# Minibinder design against a Bacillaceae DUF4362 domain-containing protein

Target sequence: MIKIKKTSKLLGTVDMHGDIENIDRFKKFINNFDKGQKDSIRVIRYTTEGDPVLRDLEYDGEAIISTFDTRRDKYGKGSINTATCESIEEVETAERTDYLLDDCENIADHTILVIWK

Starting binder: SFKEISPETIEKIKKIVMDAAGVEEVKVEVIKLKKKGRKVVEVKLESGVIFFVFFDPNARFIKVRMNRDPPFTEEEIELYYKVRKLVKEELQ

Here is the predicted structure of the unmutated complex.
Amino acid sequence: MIKIKKTSKLLGTVDMHGDIENIDRFKKFINNFDKGQKDSIRVIRYTTEGDPVLRDLEYDGEAIISTFDTRRDKYGKGSINTATCESIEEVETAERTDYLLDDCENIADHTILVIWK
Amino acid sequence: SFKEISPETIEKIKKIVMDAAGVEEVKVEVIKLKKKGRKVVEVKLESGVIFFVFFDPNARFIKVRMNRDPPFTEEEIELYYKVRKLVKEELQ
Repeated sequence: MIKIKKTSKLLGTVDMHGDIENIDRFKKFINNFDKGQKDSIRVIRYTTEGDPVLRDLEYDGEAIISTFDTRRDKYGKGSINTATCESIEEVETAERTDYLLDDCENIADHTILVIWK
Repeated sequence: SFKEISPETIEKIKKIVMDAAGVEEVKVEVIKLKKKGRKVVEVKLESGVIFFVFFDPNARFIKVRMNRDPPFTEEEIELYYKVRKLVKEELQ
């Protein structure tokens, strides 16, 4: 039995306060989105207290379904919210690039990931 | 043809954010984006909250976004919707 640990590392990008594990998986997702090719990814970011917040993105070739899950945040109210979005906006400065969901309905937190230079 | 975002427009955005957030200072920068010829007025608060106000190549208002380290507090979510509404009302 050798099947226990392989899939979780292959499916996610983890942002530990700017130290990003598996960043190439995120770049592949962005490239697939740019080409109109189906893909899905989990992006995990951590609060200051070290609690994970999860964003799952599923691109079907036309729209992005985002599921934002804060239920593991011990200091917040915790929620799970799903939205349909049409695009990703990239805001690049000298210091960092912010990847934001765009053309979504009624969400306040559009951030997928911040990549520092 | 291409237009710059006027200093008057930038000042209006700055005042809206400062008044809504109840702060006396913010850092403001105009950023040219690589895609679509868009421009962004970025407003940074000391708290770490960042507002992005997007404009097309002719300096016409498109949208407002907010970013900071996760998660957003209820107060910050309320601030986002307030700033978004006020900016839309001013610049549409």

All structures and binding outcomes here come from computation, and none has been measured.

## The binder's sheet and second helix

The first design, F54Y/Y80Q, greatly reduces predicted binding relative to the starting binder, our initial baseline. Binder Phe54 normally rests against the target's Glu89 and Val91, and Tyr80 against its Ala108. One substitution adds a hydroxyl and the other removes a ring, but the variant cannot be placed reliably enough to tell which matters.

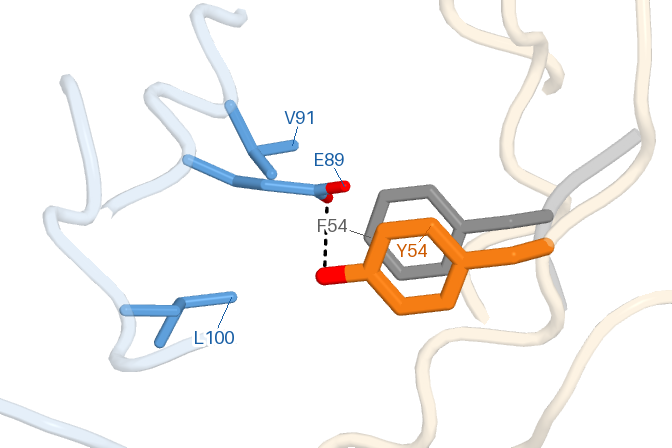
F54Y near target Glu89, Val91 and Leu100, with the old side chain gray, the new one orange and target residues blue. The close-ups each come from a single predicted structure, whose polar contacts are dashed; the text follows the consensus of the predictions, so the two can differ.

With E42D, predicted binding is essentially unchanged, so the baseline stays. On binder strand 2, both glutamate and the shorter aspartate only graze the target's Thr93.

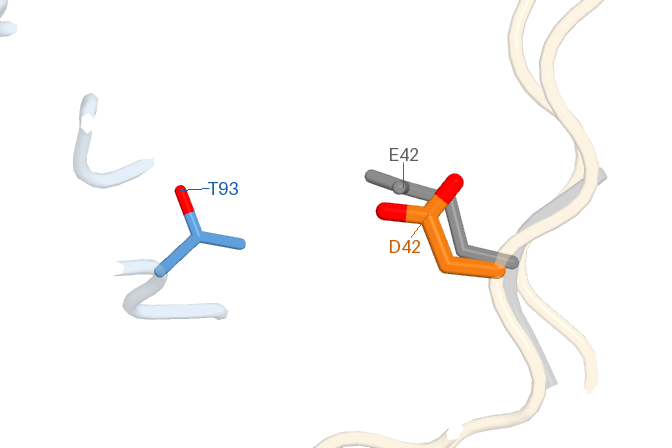
E42D beside target Thr93.

F72Y/Y81D weakens the modelled interaction. In the baseline, binder Phe72 lies against the target's Ala108 and Asp109, and Tyr81 also covers Ala108. Greater polarity may suit this patch poorly, though no dependable pose emerges to test that idea.

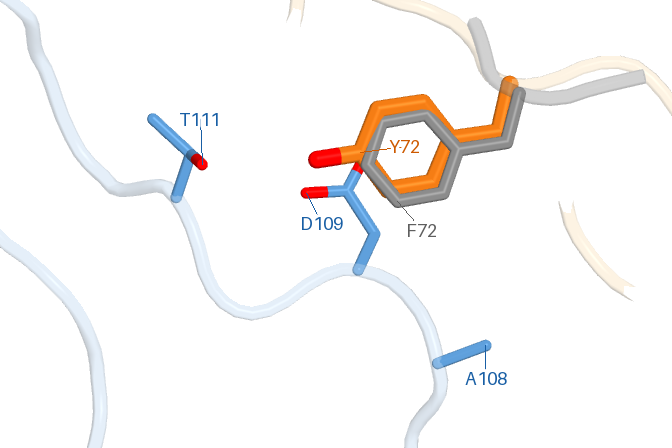
F72Y with target Ala108, Asp109 and Thr111.

K63F sharply reduces predicted binding. Lys63, on binder strand 4, forms salt bridges with the target's Glu89 and Asp102. The variant's placement is uncertain, but an uncharged ring cannot pair with carboxylates, which probably explains the loss.

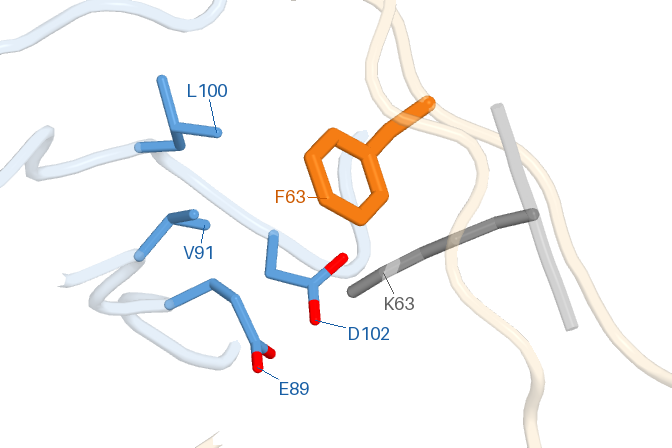
K63F laid onto the earlier pose, near target Glu89, Val91, Leu100 and Asp102.

## Strand 4 and the loop that follows

I50V/P70E improves predicted binding and becomes the baseline. Binder position 50 only brushes the target's Arg96 with either side chain. In the loop, Pro70's packing on target Arg45 and Val53 gives way to hydrogen bonds from Glu70 to target His17 and Thr48. Binder Asn67 also gains contact with target Leu100, and Asp69 with Val114 and Trp116. Removing a rigid proline may let the loop settle, although neither substitution is tested alone.

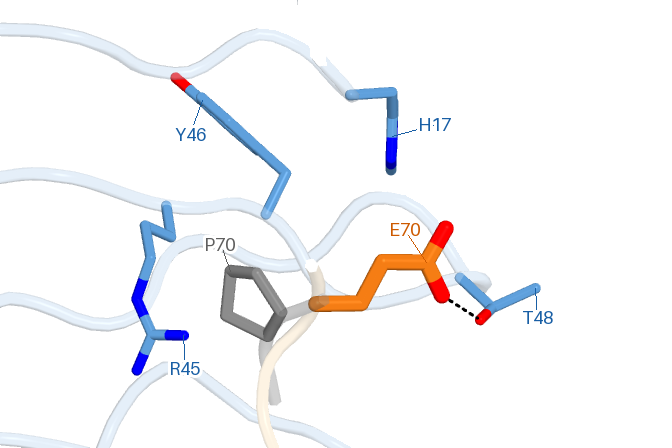
P70E with the old binder laid onto the new pose, near target His17, Arg45, Tyr46 and Thr48.

The modelled interaction gets stronger with R68K/D69A, and both substitutions are kept. Binder Arg68 had only glancing contacts, while Asp69 lay against the target's Val114 and Trp116. Now Lys68 and Ala69 both make backbone hydrogen bonds to target Arg45, and Ala69 still touches Val114, a nonpolar neighbor that plausibly prefers a methyl group to a charge. Binder Glu70 loses its hydrogen bonds, so these appear dispensable.

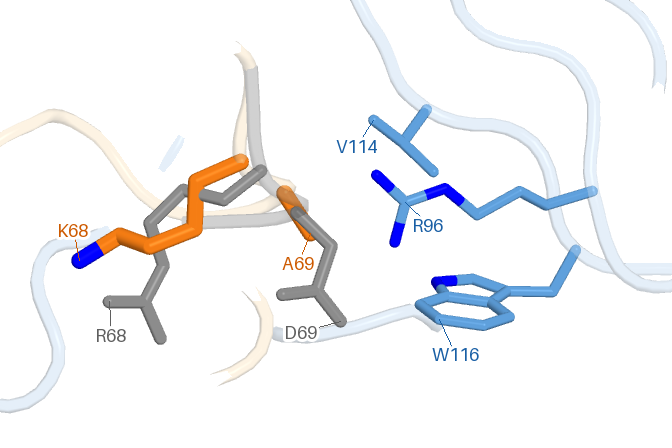
D69A and R68K near target Arg96, Val114 and Trp116.

F54K/N67Q reduces predicted binding. Binder Lys54 gains salt bridges to the target's Glu89 and Asp102 but gives up the ring's packing on Val91. The longer Gln67 keeps a hydrogen bond to target Asp98 and loses the one to Thr111. New charge pairs do not seem to compensate for these losses.

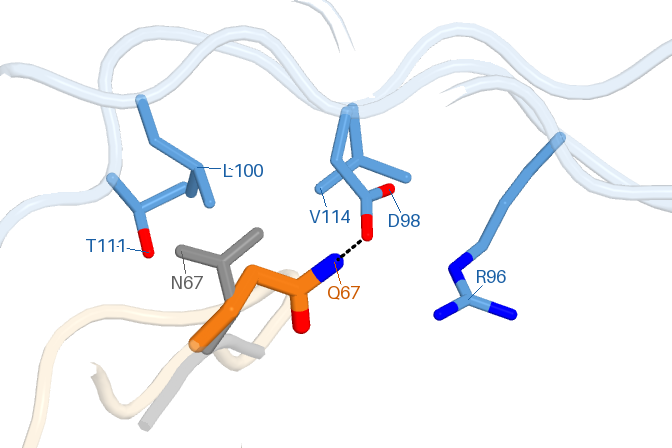
N67Q among target Arg96, Asp98, Leu100, Thr111 and Val114.

Predicted binding falls steeply with V50F/A69F. Binder Phe50 now presses on the target's Arg96. Phe69 reaches target His17, Gly18 and Trp116, abandoning alanine's contact with Val114 and backbone bond to Arg45. The added bulk may prevent the binder from seating closely.

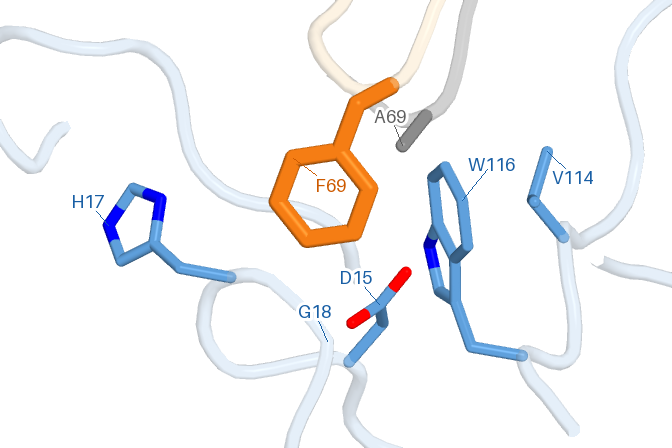
A69F with target Asp15, His17, Gly18, Val114 and Trp116.

N67S makes the modelled interaction much stronger and joins the baseline. Serine on binder strand 4 keeps asparagine's hydrogen bonds to the target's Asp98 and Thr111, while shedding its packing against those residues and Leu100. The site seems to favor a compact polar group, consistent with the earlier result for glutamine. The gain comes even though binder Lys35 and Lys36 lose salt bridges to target Glu90 and Glu89.

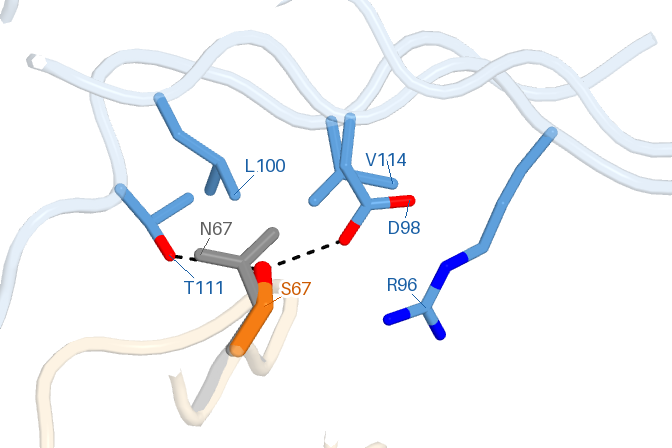
N67S among target Arg96, Asp98, Leu100, Thr111 and Val114.

## The sheet face and flanking contacts

With K44I/F52D, predicted binding is greatly reduced. Binder Lys44's salt bridge to the target's Glu95 disappears. Phe52, which covered target Val91, Asp98 and Leu100, becomes a carboxylate close to Asp98. Lost nonpolar packing and charge repulsion are both plausible causes, and binder Ser67 also loses its bond to target Thr111.

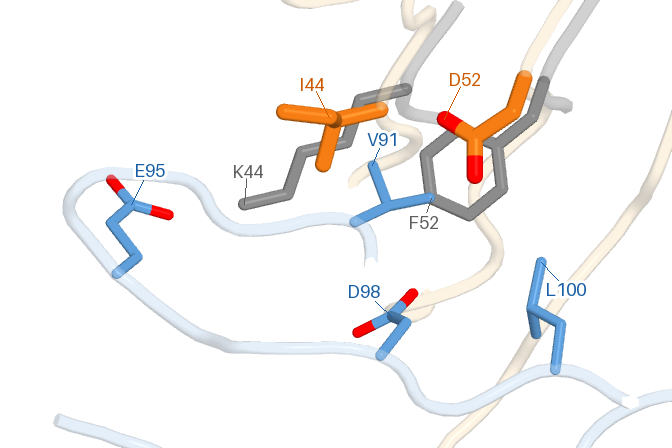
F52D and K44I near target Val91, Glu95, Asp98 and Leu100.

K35Y/K63V leaves the modelled interaction far weaker. Binder Lys35 and Lys63 paired with the target's Asp34 and Asp102, respectively. Neither replacement holds a steady contact, and the binder shifts. As with K63F, removing the positive charge at position 63 accompanies a large loss.

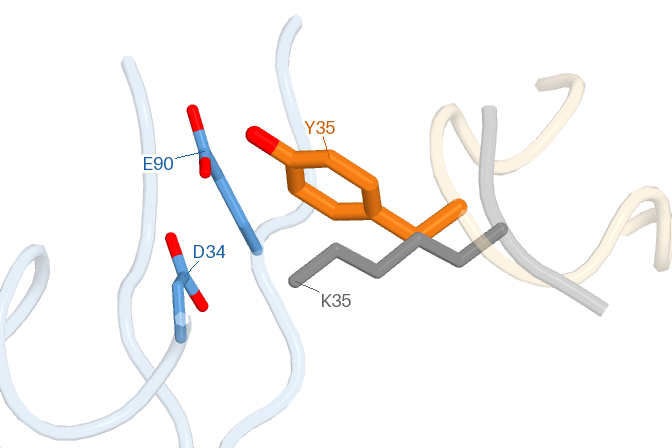
K35Y near target Asp34 and Glu90.

K35S/Y81D leaves predicted binding about unchanged and is not adopted. The binder gives up Lys35's bridge to the target's Asp34 and Tyr81's contact with Ala108, while its Tyr80 moves from target Ala108 to His110. This tolerance points to K63V and F72Y as the likelier causes in the earlier pairs, though the comparisons are indirect.

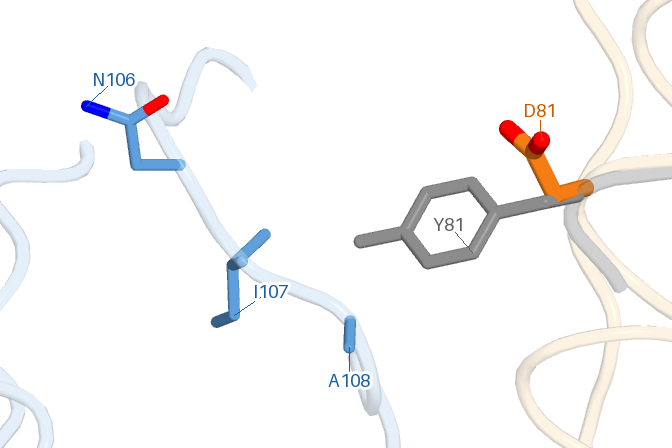
Y81D near target Asn106, Ile107 and Ala108.

## The binder's loops and their neighbors

K36L/P71S reduces predicted binding. Binder Leu36 packs against the target's Glu89, which lysine only skimmed. Pro71 nestled among target Arg45, Tyr46, Thr47 and Val53; serine retains the Thr47 and Val53 contacts and adds a backbone hydrogen bond with Tyr46. However, binder Phe72 loses its packing on target Ala108 and backbone bond to Asp109, suggesting that proline helps position its neighbor.

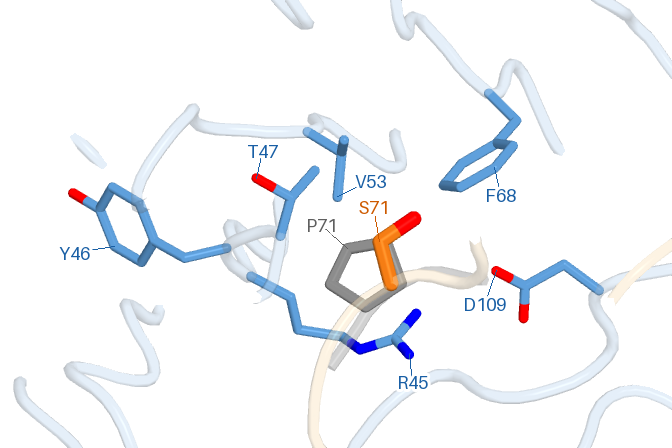
P71S with target Arg45, Tyr46, Thr47, Val53, Phe68 and Asp109.

The modelled interaction weakens with L33V/E74S. Valine in the binder's loop hardly reaches the target's Glu89 and Val91, where leucine packed, and Ser74 in helix 2 loses glutamate's contact with target Lys77. Either shortening could loosen the fit, and binder Ala69's backbone bond to target Arg45 also goes.

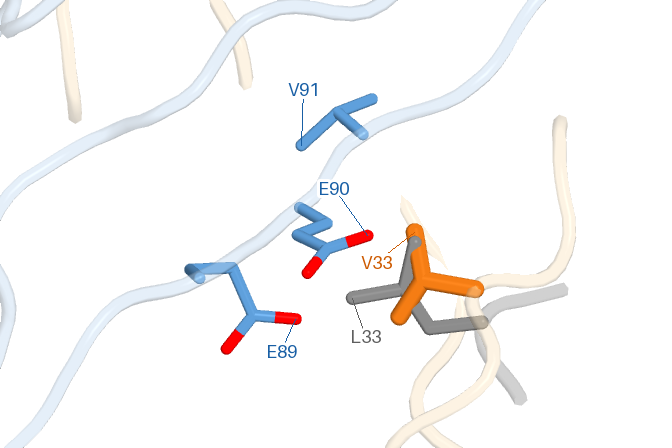
L33V near target Glu89, Glu90 and Val91.

Predicted binding is reduced by V50A/P71R. Binder position 50 remains marginal to the target's Arg96. Arg71 leaves proline's site to touch target Thr70, pair with Asp73 and hydrogen-bond to the Lys77 backbone. As with serine here, binder Phe72 loses its Ala108 packing and Asp109 backbone bond on the target, again suggesting a structural role for proline.

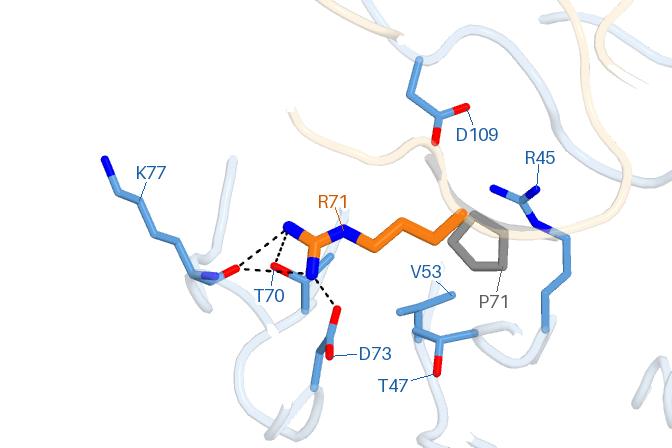
P71R with target Arg45, Thr47, Val53, Thr70, Asp73, Lys77 and Asp109.

With F72A/E76D, predicted binding holds about level, and the baseline stays. Binder Ala72 loses the ring's contact with the target's Ala108 but keeps its packing and backbone bond at Asp109. Neither acid at binder position 76 steadily contacts the target. The backbone at 72 may matter more than the ring, which leaves the earlier tyrosine result unexplained.

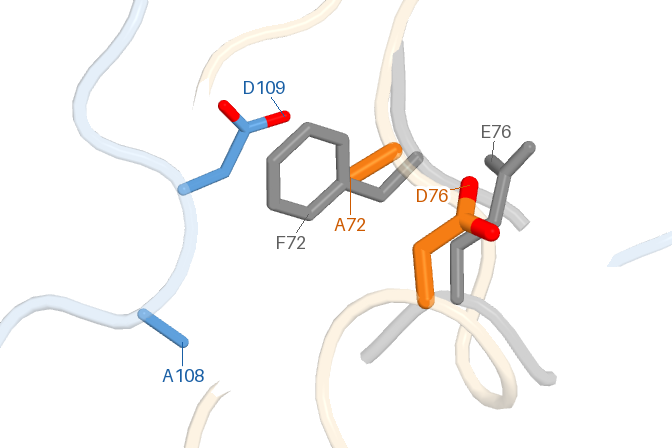
F72A and E76D with target Ala108 and Asp109.

E70G/F72L makes little difference to the modelled interaction and is not carried forward. Binder Glu70 makes only light contacts in this baseline, and glycine forms a backbone hydrogen bond to the target's Arg45. Leu72, like alanine, preserves the contacts with target Asp109.

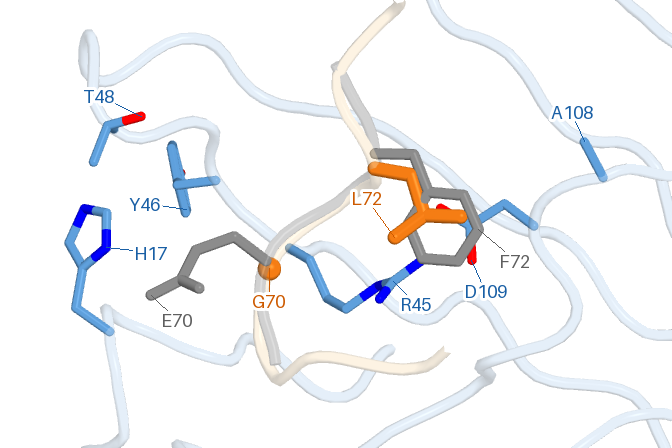
F72L and E70G near target His17, Arg45, Tyr46, Thr48, Ala108 and Asp109.

L33A/R38P reduces predicted binding. Binder Ala33 loses leucine's packing on the target's Glu89 and Val91, and Pro38 removes arginine's salt bridges to Glu89 and Asp102. Both substitutions strip contacts from the same patch, so their effects cannot be separated.

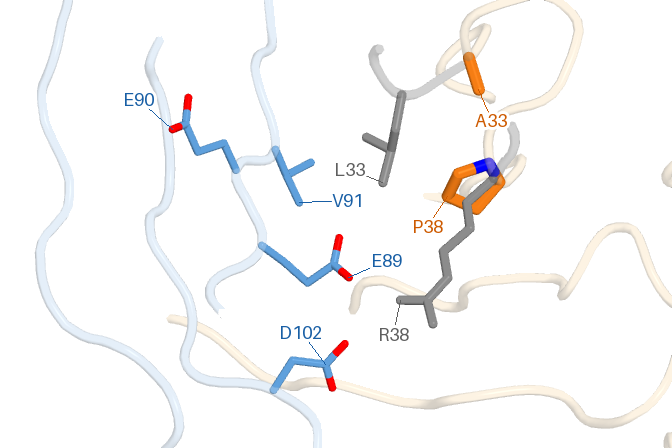
L33A and R38P near target Glu89, Glu90, Val91 and Asp102.

## The complete interface

The best design carries I50V/N67S/R68K/D69A/P70E. Its predicted binding is greatly improved over the starting binder, and its interface is modelled with confidence.

Final binder: SFKEISPETIEKIKKIVMDAAGVEEVKVEVIKLKKKGRKVVEVKLESGVVFFVFFDPNARFIKVRMSKAEPFTEEEIELYYKVRKLVKEELQ

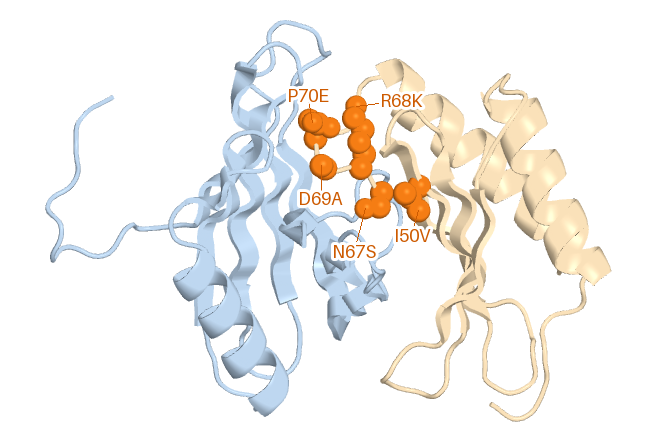
The whole final complex, with the target pale blue, the binder pale orange and side chains that differ from the start as orange spheres.

The predictions favor nonpolar cover for the target's Val91 and Leu100, supplied by binder Leu33, Phe52 and Phe54, with positive charges around it. Binder Lys63 facing target Asp102 has the clearest support. Binder Arg38 (to Glu89 and Asp102) and Lys44 (to Glu95) also look worth keeping, though each is changed only alongside another residue.

At binder position 67, they favor a small polar side chain that bonds to the target's Asp98 and Thr111; serine gives the only gain traced to a single substitution. In the following loop, they favor a small nonpolar residue at 69, proline at 71, and backbone hydrogen bonds to target Arg45 and Asp109. Binder positions 35, 42, 76 and 81 appear more permissive, as does 72 for alanine or leucine.

The modelled results argue against an acid at binder position 52, an uncharged residue at 63, a shorter side chain at 33, and added bulk at 67 or at 50 and 69 together. Extra salt bridges or larger contact patches do not by themselves improve predicted binding.